Engineer: The target is a flowering-plant alpha-galactosidase: GDLHPALWGGKVGNSWRNTIDIQDKWESMISRADQNEVYADLARPGGWNDPDMLEVGNGGMTKDEYIVHFSLWAISKAPLIIGCDVRNLSNDTKEILANKEVIDVNQDKLGIQGKKVRMQGDLEVWAGPLSGYRVALVLLNRDSTKIEMTVLWEDICIPPNSLVEARDLWEHKTLKTRFEGNLTATVNSHACKMYVLKPTA

The starting nanobody, numbered sequentially, is: QVQLVESGGGLVQAGGSLRLSCAASGFIDSIALTAWFRRAPGKEREFVAAIFWQSGLTFYTDSVKGRFTISRDHAKNTVSLQMNSLRPEDTAVYYCATDGLNDNYAYWGQGTRVTVSA

Computed backbone of the complex, before any changes:
């Protein structure tokens, strides 16, 4: 039988293959995110196993799909390697790649990879801890229709009675609502919402 | 509108290091992207490295990966290129460039010369 190639790959060298290389299309990108999430605990000092480049700006996905791509790589703490021609960037590509708030999640000093914490059909909640008692959150809608998504504090390791401030990383604003017990947002098809959550005193 | 001034060039032996600096002035609030290009004698200008000003995301041409590091300093409005393990083929005039409205590399510095001796 196959003995978790990711575990052995890291141990025997700086290069290891456990997935098909990413392509500039939604199905490929989302499949690579799934595979990376499964094998992330096996990444070791000495190298990432065949790290996937960012396809942002290559034109095979929609803007929302590229935002999903960038958000998932960031919360997963994947290397952010530009895979597009930086000599000829569209304004949408510049906007996505310039998003410091998302990059700060990727570069957070705790270095803890976010993971799928709840999945219901094509709706996924990804979360991971950040320094300063914060939580990174991605609400991912892989379905073909706009859907209202809810995350419960119990799924993301926030005490259920905590009052939480939410920072929307793509809208670059702190939401006026202070959330208790859960957060609900409307998420477009093949799109995500990305937040940094901070329990308040 | 944007004025760029490079510094830090000079003569260095192979295996040595240099740090180039690009100071930006003028209307700099809209700069999203700063890059280094180089032109070797008798050759066309080629891309070396880029950095997104706000996010810090970087990109490098293959021949310099692992040897060069691009960085920025918000307080000084500068972008730097740390060049380690220099080789004779890195000999060139190095230019910094920034994006402009509707144009990725609208503003260019005058260049700084780097010579790497064998």
């Amino acid at each position: 039988g196959d003995l978790h190639p990711a575990l052995w790959g890291g141990k025997v060298g700086n290069s290891w293959r456990n997935t098909i290389d990413i392509q500039d299309k939604w199905e490929s990108m989302i499949s690579r995110a799934d595979q990376n999430e499964v094998y992330a605990d096996l990444a070791r000092p000495g190298g990432w196993n065949d790290p996937d480049m960012l396809e942002v700006g290559n034109g095979g996905m929609t803007k929302d799909e590229y935002i999903v791509h960038f958000s998932l790589w960031a919360i997963s703490k994947a290397p952010l390697i530009i895979g597009c021609d930086v000599r000829n960037l569209s304004n949408d590509t510049k906007e996505i790649l310039a998003n410091k708030e998302v990059i700060d999640v990727n570069q957070d000093k705790l270095g803890i990879q976010g993971k799928k914490v709840r999945m219901q059909g094509d709706l996924e909640v990804w979360a991971g801890p950040l320094s300063g008692y914060r939580v990174a959150l991605v609400l991912l809608n892989r379905d073909s229709t706009k859907i209202e998504m809810t995350v419960l504090w119990e799924d993301i390791c926030i005490p259920p009675n905590s009052l939480v401030e939410a920072r929307d990383l793509w809208e670059h604003k702190t939401l006026k609502t202070r959330f208790e017990g859960n957060l609900t947002a409307t998420v477009n098809s093949h799109a995500c919402k990305m937040y940094v959550l901070k329990p308040t005193a | 509108q944007v004025q760029l001034v490079e510094s830090g060039g000079g003569l260095v032996q192979a295996g040595g290091s240099l740090r180039l600096s690009c100071a930006a002035s003028g209307f700099i609030d809209s700069i999203a992207l700063t890059a280094w290009f180089r032109r070797a004698p008798g050759k066309e200008r080629e891309f070396v490295a880029a950095i997104f000003w706000q996010s810090g995301l970087t990109f490098y041409t293959d021949s310099v990966k692992g040897r060069f590091t691009i960085s920025r300093d918000h307080a000084k409005n500068t972008v730097s290129l740390q060049m380690n393990s220099l080789r004779p083929e890195d000999t060139a005039v190095y230019y910094c460039a920034t994006d402009g409205l509707n144009d990725n590399y609208a503003y260019w510095g005058q260049g700084t010369r780097v010579t790497v001796s064998a």

Where do they meet?

Analyst: All structures and binding effects here are computed, not measured. The site spans the target's loop residues Ile82, Val86, Arg87 and Leu89 and helical residues including Lys94, Leu97 and Ala98. The binder contributes CDR2, CDR3 and framework Phe47.

Engineer: The first step is S55T. In CDR2, Ser55 hydrogen-bonds to the target's Leu97 backbone and touches Ala98 and Ile103. Is the variant predicted to bind more tightly?

Analyst: No, about as tightly, so the start remains the working design. Threonine loses the hydrogen bond but adds contact with target Lys100, which may compensate.

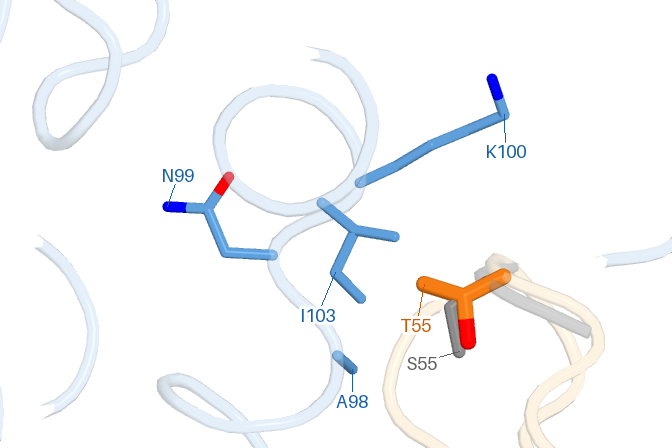
S55T beside target Ala98, Lys100 and Ile103, with the old side chain gray, the new orange and target residues blue. In every panel, a dashed line is a polar contact in that particular model; the text follows the consensus of the predictions, so the two can differ.

Engineer: In CDR3, Tyr105 hydrogen-bonds to the target's Val86 backbone and rests against Arg87. Does Y105E make a weaker binder?

Analyst: Yes, weaker in the prediction, so tyrosine stays. No reliable pose emerges; glutamate probably cannot replace the ring's packing and its hydroxyl donor.

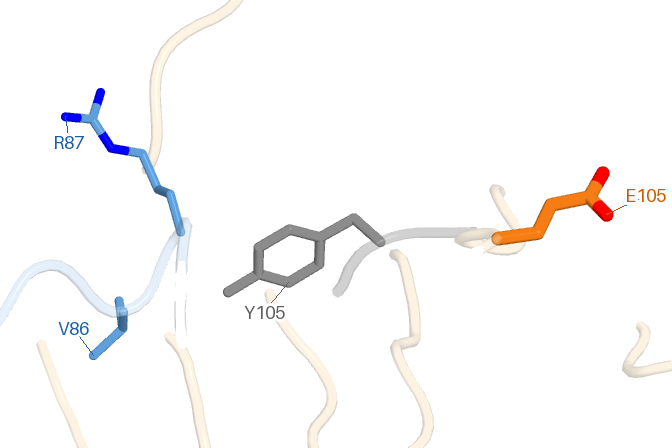
Y105E overlaid on the earlier pose, with target Val86 and Arg87.

Engineer: CDR3's Asp99 forms a salt bridge with target Lys94. Is complex formation favoured or disfavoured by D99S?

Analyst: Favoured, as modelled, and D99S joins the working design. Serine only grazes Lys94, but the backbones of binder Gly100 and Leu101 now hydrogen-bond to it, and Leu101 lies against it. A small neutral residue may let the loop settle around the lysine.

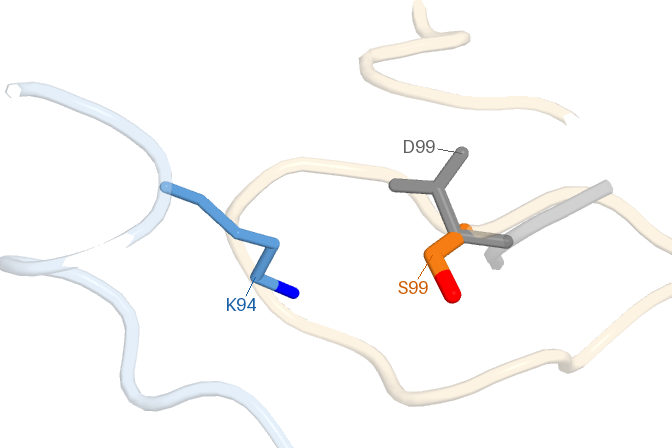
D99S with target Lys94.

Engineer: In CDR3, Asn102 hydrogen-bonds to target Asn91, and Asn104 to target Asn88 and the Arg87 backbone. Would N102M with N104S bind weaker or stronger?

Analyst: Weaker, by prediction, so neither is kept. Met102 touches Asn91 and Ser104 hardly reaches Arg87. The lost hydrogen bonds may outweigh a new one between binder Ser99 and target Lys94, though neither mutation is isolated.

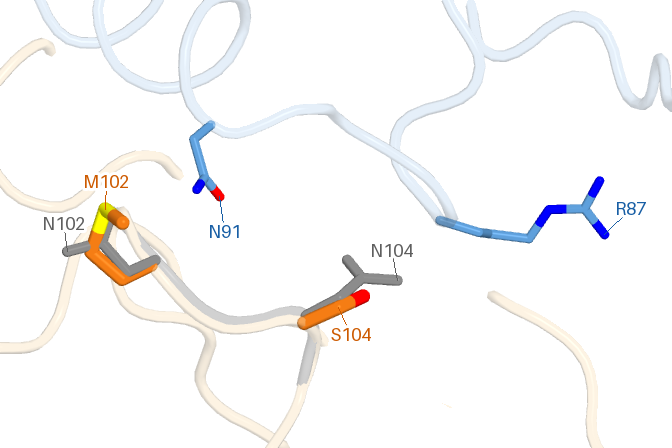
N102M and N104S with target Arg87 and Asn91.

Engineer: Next come S55N and L101F. Binder Ser55 meets target Leu97 and Ala98, while Leu101 holds target Lys94. Is modelled binding tighter?

Analyst: No, less tight, and both are dropped. Asn55 hydrogen-bonds to the Leu97 and Ala98 backbones. Phe101 loses its backbone bond but covers target Lys94, Glu95 and Ala98. These contacts don't explain the decline.

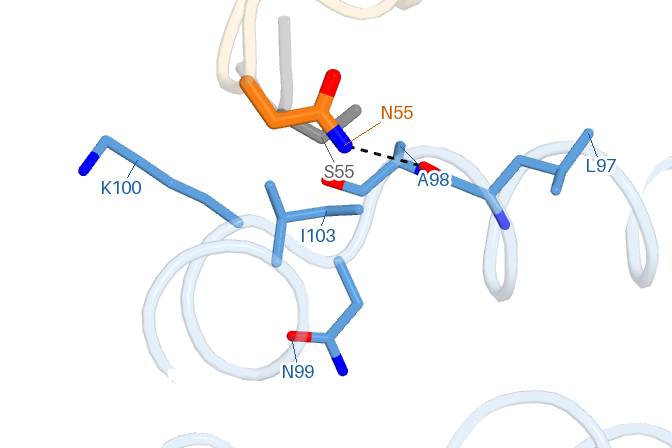
S55N with target Leu97, Ala98, Lys100 and Ile103.

Engineer: In CDR2, Phe52 touches target Ile82, Leu89, Lys94, Leu97 and Ala98, and Phe59 touches target Ile82 and Val86. Do F52H and F59Y together weaken binding?

Analyst: Yes, predicted binding is far weaker, so both phenylalanines remain. The variant has no dependable pose. More polar rings probably suit this largely hydrophobic patch poorly.

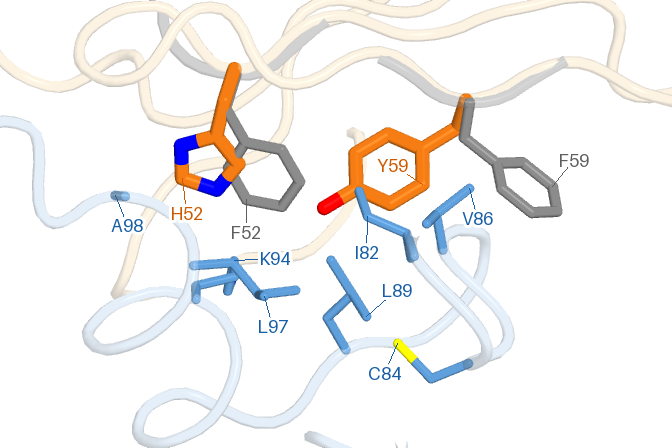
F52H and F59Y overlaid on the earlier pose, with target Ile82, Val86, Leu89 and Leu97.

Engineer: Binder Ser99 just brushes target Lys94. Does S99K favour or disfavour the complex?

Analyst: It is computed to disfavour it, so serine stays. The binder adopts a different pose, with Lys99 making a salt bridge and a backbone hydrogen bond to target Glu37. A long positive side chain may fit badly beside Lys94.

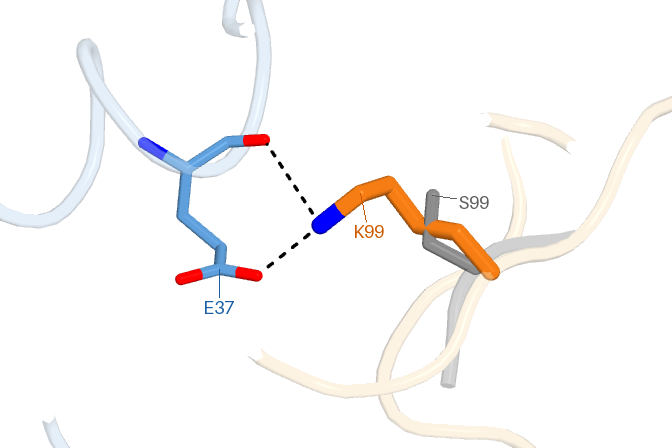
S99K with target Glu37.

Engineer: CDR2's Gln54 makes only glancing contact with target Ala98 and Lys100. Would Q54S bind weaker or stronger?

Analyst: Stronger, the prediction says, and Q54S is carried forward. Serine hydrogen-bonds to the Ala98 backbone, although binder Leu57 loses contact with target Ile103. The shorter side chain seems to put its donor at a better distance.

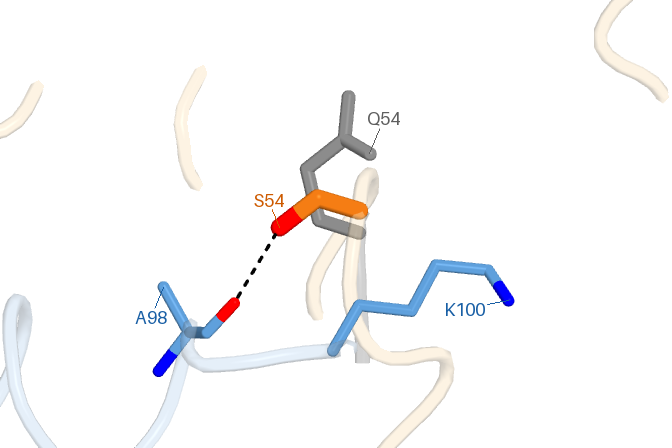
Q54S with target Ala98 and Lys100.

Engineer: CDR3's Asp103 hydrogen-bonds through its backbone to target Lys94. Is D103I expected to bind more tightly?

Analyst: No, far less tightly, so aspartate is retained. The binder cannot be placed with confidence. Branched, hydrophobic isoleucine might distort the loop that presents that backbone, and it removes a negative charge near the lysine.

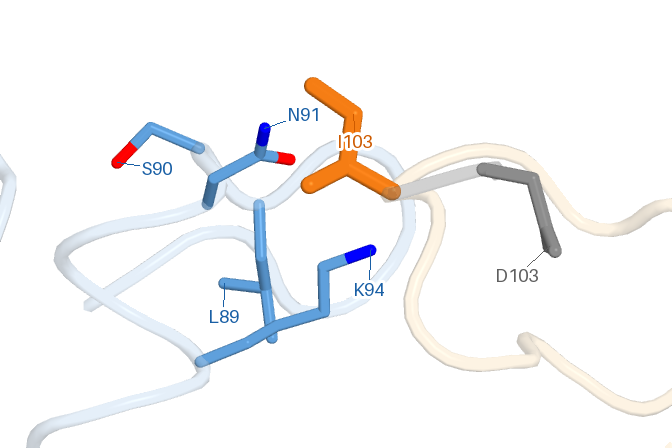
D103I overlaid on the earlier pose, with target Leu89, Ser90, Asn91 and Lys94.

Engineer: Binder Ser55 and Tyr105 hydrogen-bond to the target backbone at Leu97 and Val86, respectively. Does S55G with Y105I make a weaker binder?

Analyst: Yes, weaker as modelled, and the pair is set aside. Both hydrogen bonds vanish and the pose shifts, costing binder Phe47 and Asn104 their contacts with target Arg87. New packing by binder Phe37 and Leu57 apparently fails to compensate.

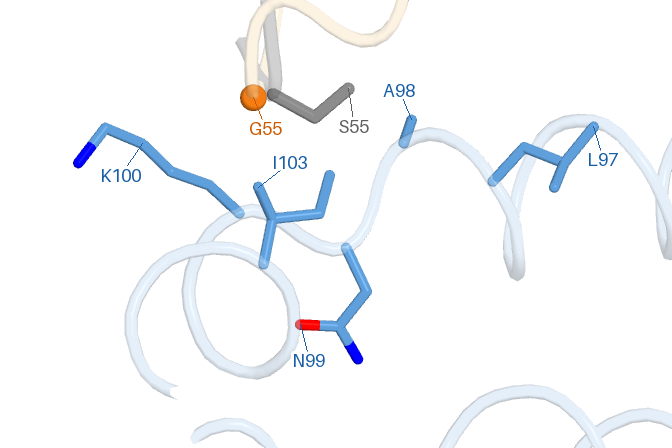
S55G with target Leu97, Ala98, Lys100 and Ile103.

Engineer: Besides that Leu97 bond, binder Ser55 now touches target Ala98 and Lys100. Is the complex favoured or disfavoured by S55N alone?

Analyst: Strongly disfavoured in the prediction, so Ser55 stays. Asparagine keeps those contacts and adds target Ile103, which leaves the loss unexplained. Space may be tight here.

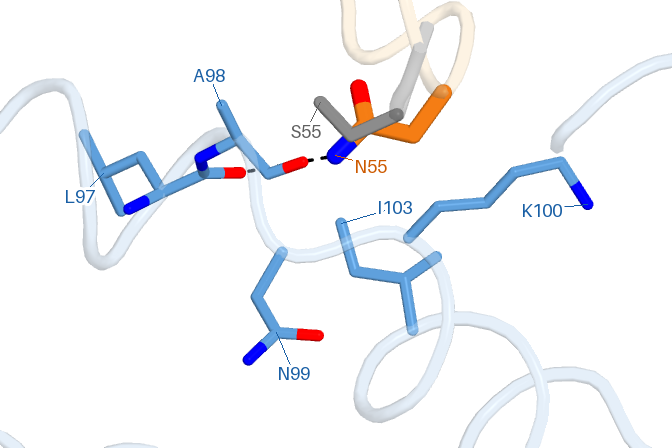
S55N with target Leu97, Ala98, Lys100 and Ile103.

Engineer: S55H replaces the same serine against target Leu97, Ala98 and Lys100. Weaker or stronger?

Analyst: Predicted to be much weaker, and not adopted. Histidine keeps the hydrogen bond, but binder Phe52 loses target Leu89 and Lys94, and binder Leu57 loses Leu97. Its bulk may lever CDR2 away.

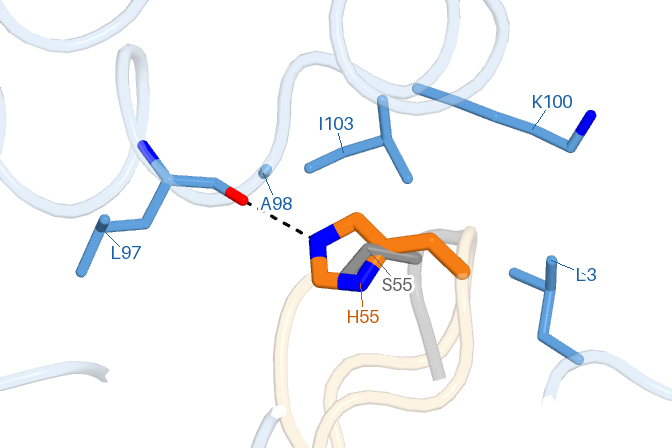
S55H with target Leu97, Ala98, Lys100 and Ile103.

Engineer: Binder Phe52 lies against target Leu89, Lys94, Leu97 and Ala98, and Phe59 against target Ile82 and Val86. Does F52R with F59R bind more tightly?

Analyst: No, far less tightly by computation, so the working design stands. No credible pose appears, plausibly because burying charges on hydrophobic surface is costly.

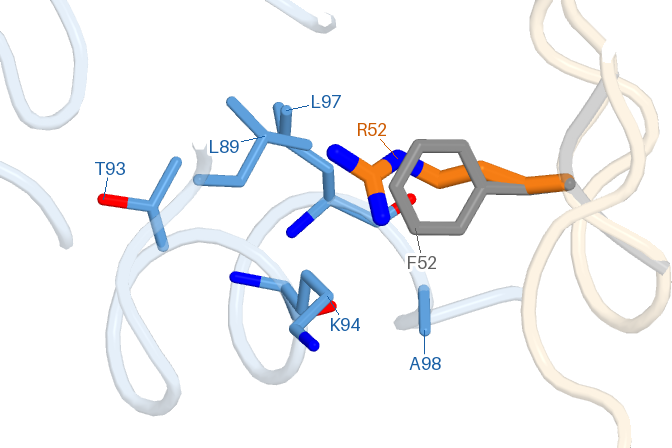
F52R overlaid on the earlier pose, with target Leu89, Thr93, Lys94, Leu97 and Ala98.

Engineer: Does F52R alone, removing only the ring between target Leu89 and Leu97, weaken binding?

Analyst: Yes, the predicted loss is large, and Phe52 stays. Again there is no trustworthy pose. This mutation is enough by itself, suggesting the position needs a nonpolar side chain.

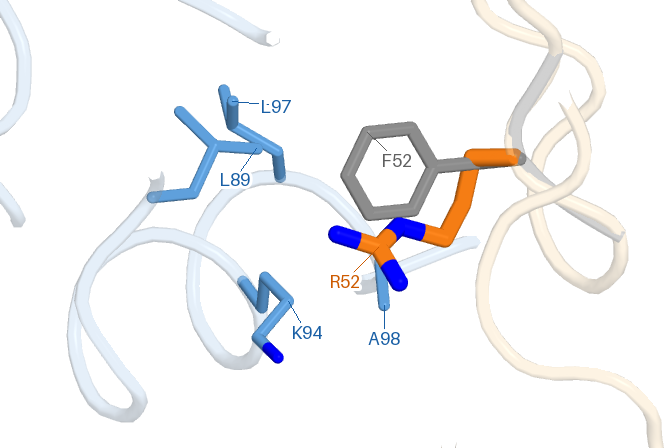
F52R overlaid on the earlier pose, with target Leu89, Lys94, Leu97 and Ala98.

Engineer: Binder Leu101 holds target Lys94 by packing and a backbone hydrogen bond, and Asn102 hydrogen-bonds to target Asn91. Is the complex favoured or disfavoured by L101F with N102Y?

Analyst: Favoured, as predicted, and both enter the working design. Those hydrogen bonds go, but Phe101 spreads over target Lys94, Glu95 and Ala98, Tyr102 rests on Asn91, and binder Leu57 regains target Ile103. Broader packing along the helix may be the reason, though neither mutation can take the credit alone.

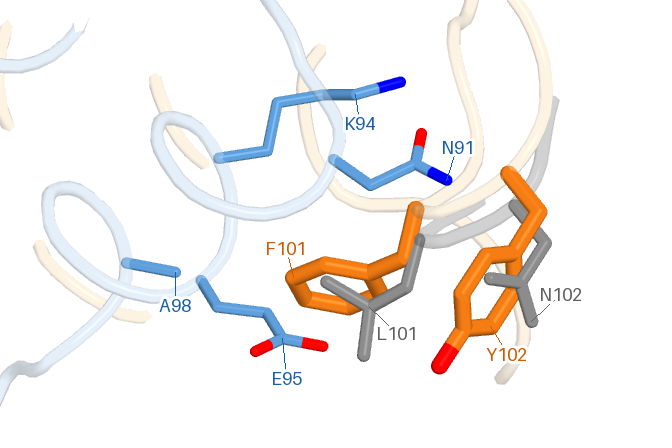
L101F and N102Y with target Asn91, Lys94, Glu95 and Ala98.

Engineer: CDR1's Leu33 sits against target Lys94, which binder Ser99 skims. Would L33G with S99E bind weaker or stronger?

Analyst: Far weaker, by prediction, so neither is kept. The pose is uncertain. Glycine removes packing and glutamate may crowd the lysine, but their effects cannot be separated.

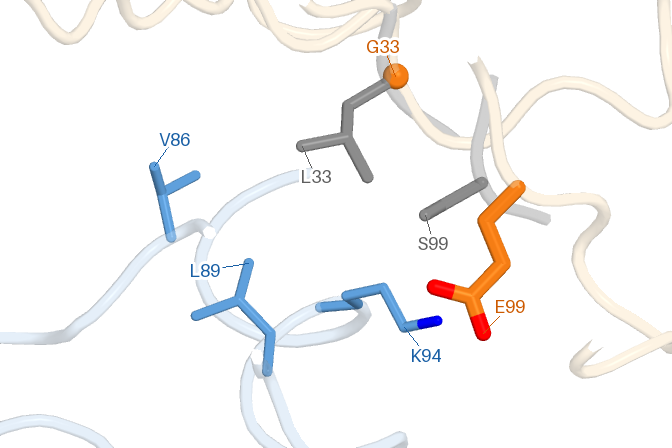
L33G and S99E overlaid on the earlier pose, with target Val86, Leu89 and Lys94.

Engineer: Which design is best overall?

Analyst: The one carrying Q54S, D99S, L101F and N102Y. It is predicted to bind far better than the start, with moderate confidence in its interface. Its sequence is: QVQLVESGGGLVQAGGSLRLSCAASGFIDSIALTAWFRRAPGKEREFVAAIFWSSGLTFYTDSVKGRFTISRDHAKNTVSLQMNSLRPEDTAVYYCATSGFYDNYAYWGQGTRVTVSA

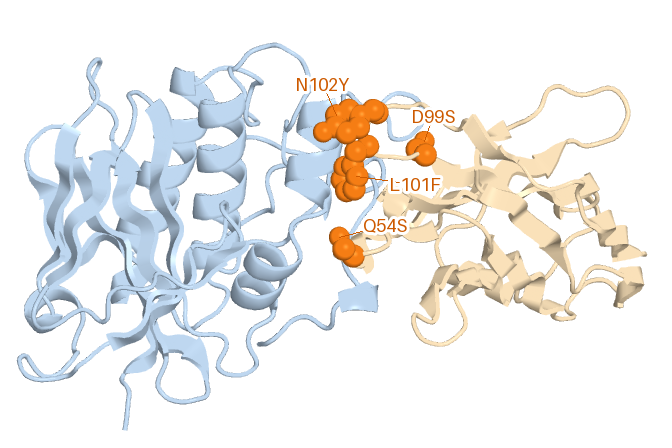
The final complex, with the target pale blue, the binder pale orange and side chains that differ from the start as orange spheres.

Engineer: What does this target want from a binder?

Analyst: The predictions favour nonpolar rings at binder positions 52 and 59, covering target Ile82, Val86, Leu89 and Leu97, with the evidence clearest for 52. Small hydroxyl side chains suit the edge by target Leu97 and Ala98: serine at binder 54, and serine or threonine at 55.

In CDR3, they favour a small neutral Ser99, with the Gly100 and Asp103 backbones holding target Lys94 and CDR1's Leu33 alongside. Aromatics at 101 and 102 together cover the helix, while Tyr105 anchors the target's Val86 and Arg87 loop.

They argue against polar or charged replacements on the hydrophobic patch, asparagine or histidine at 55, charge at 99, isoleucine at 103 and removing Tyr105. An extra salt bridge or hydrogen bond appears worthwhile only when the surrounding loop still fits.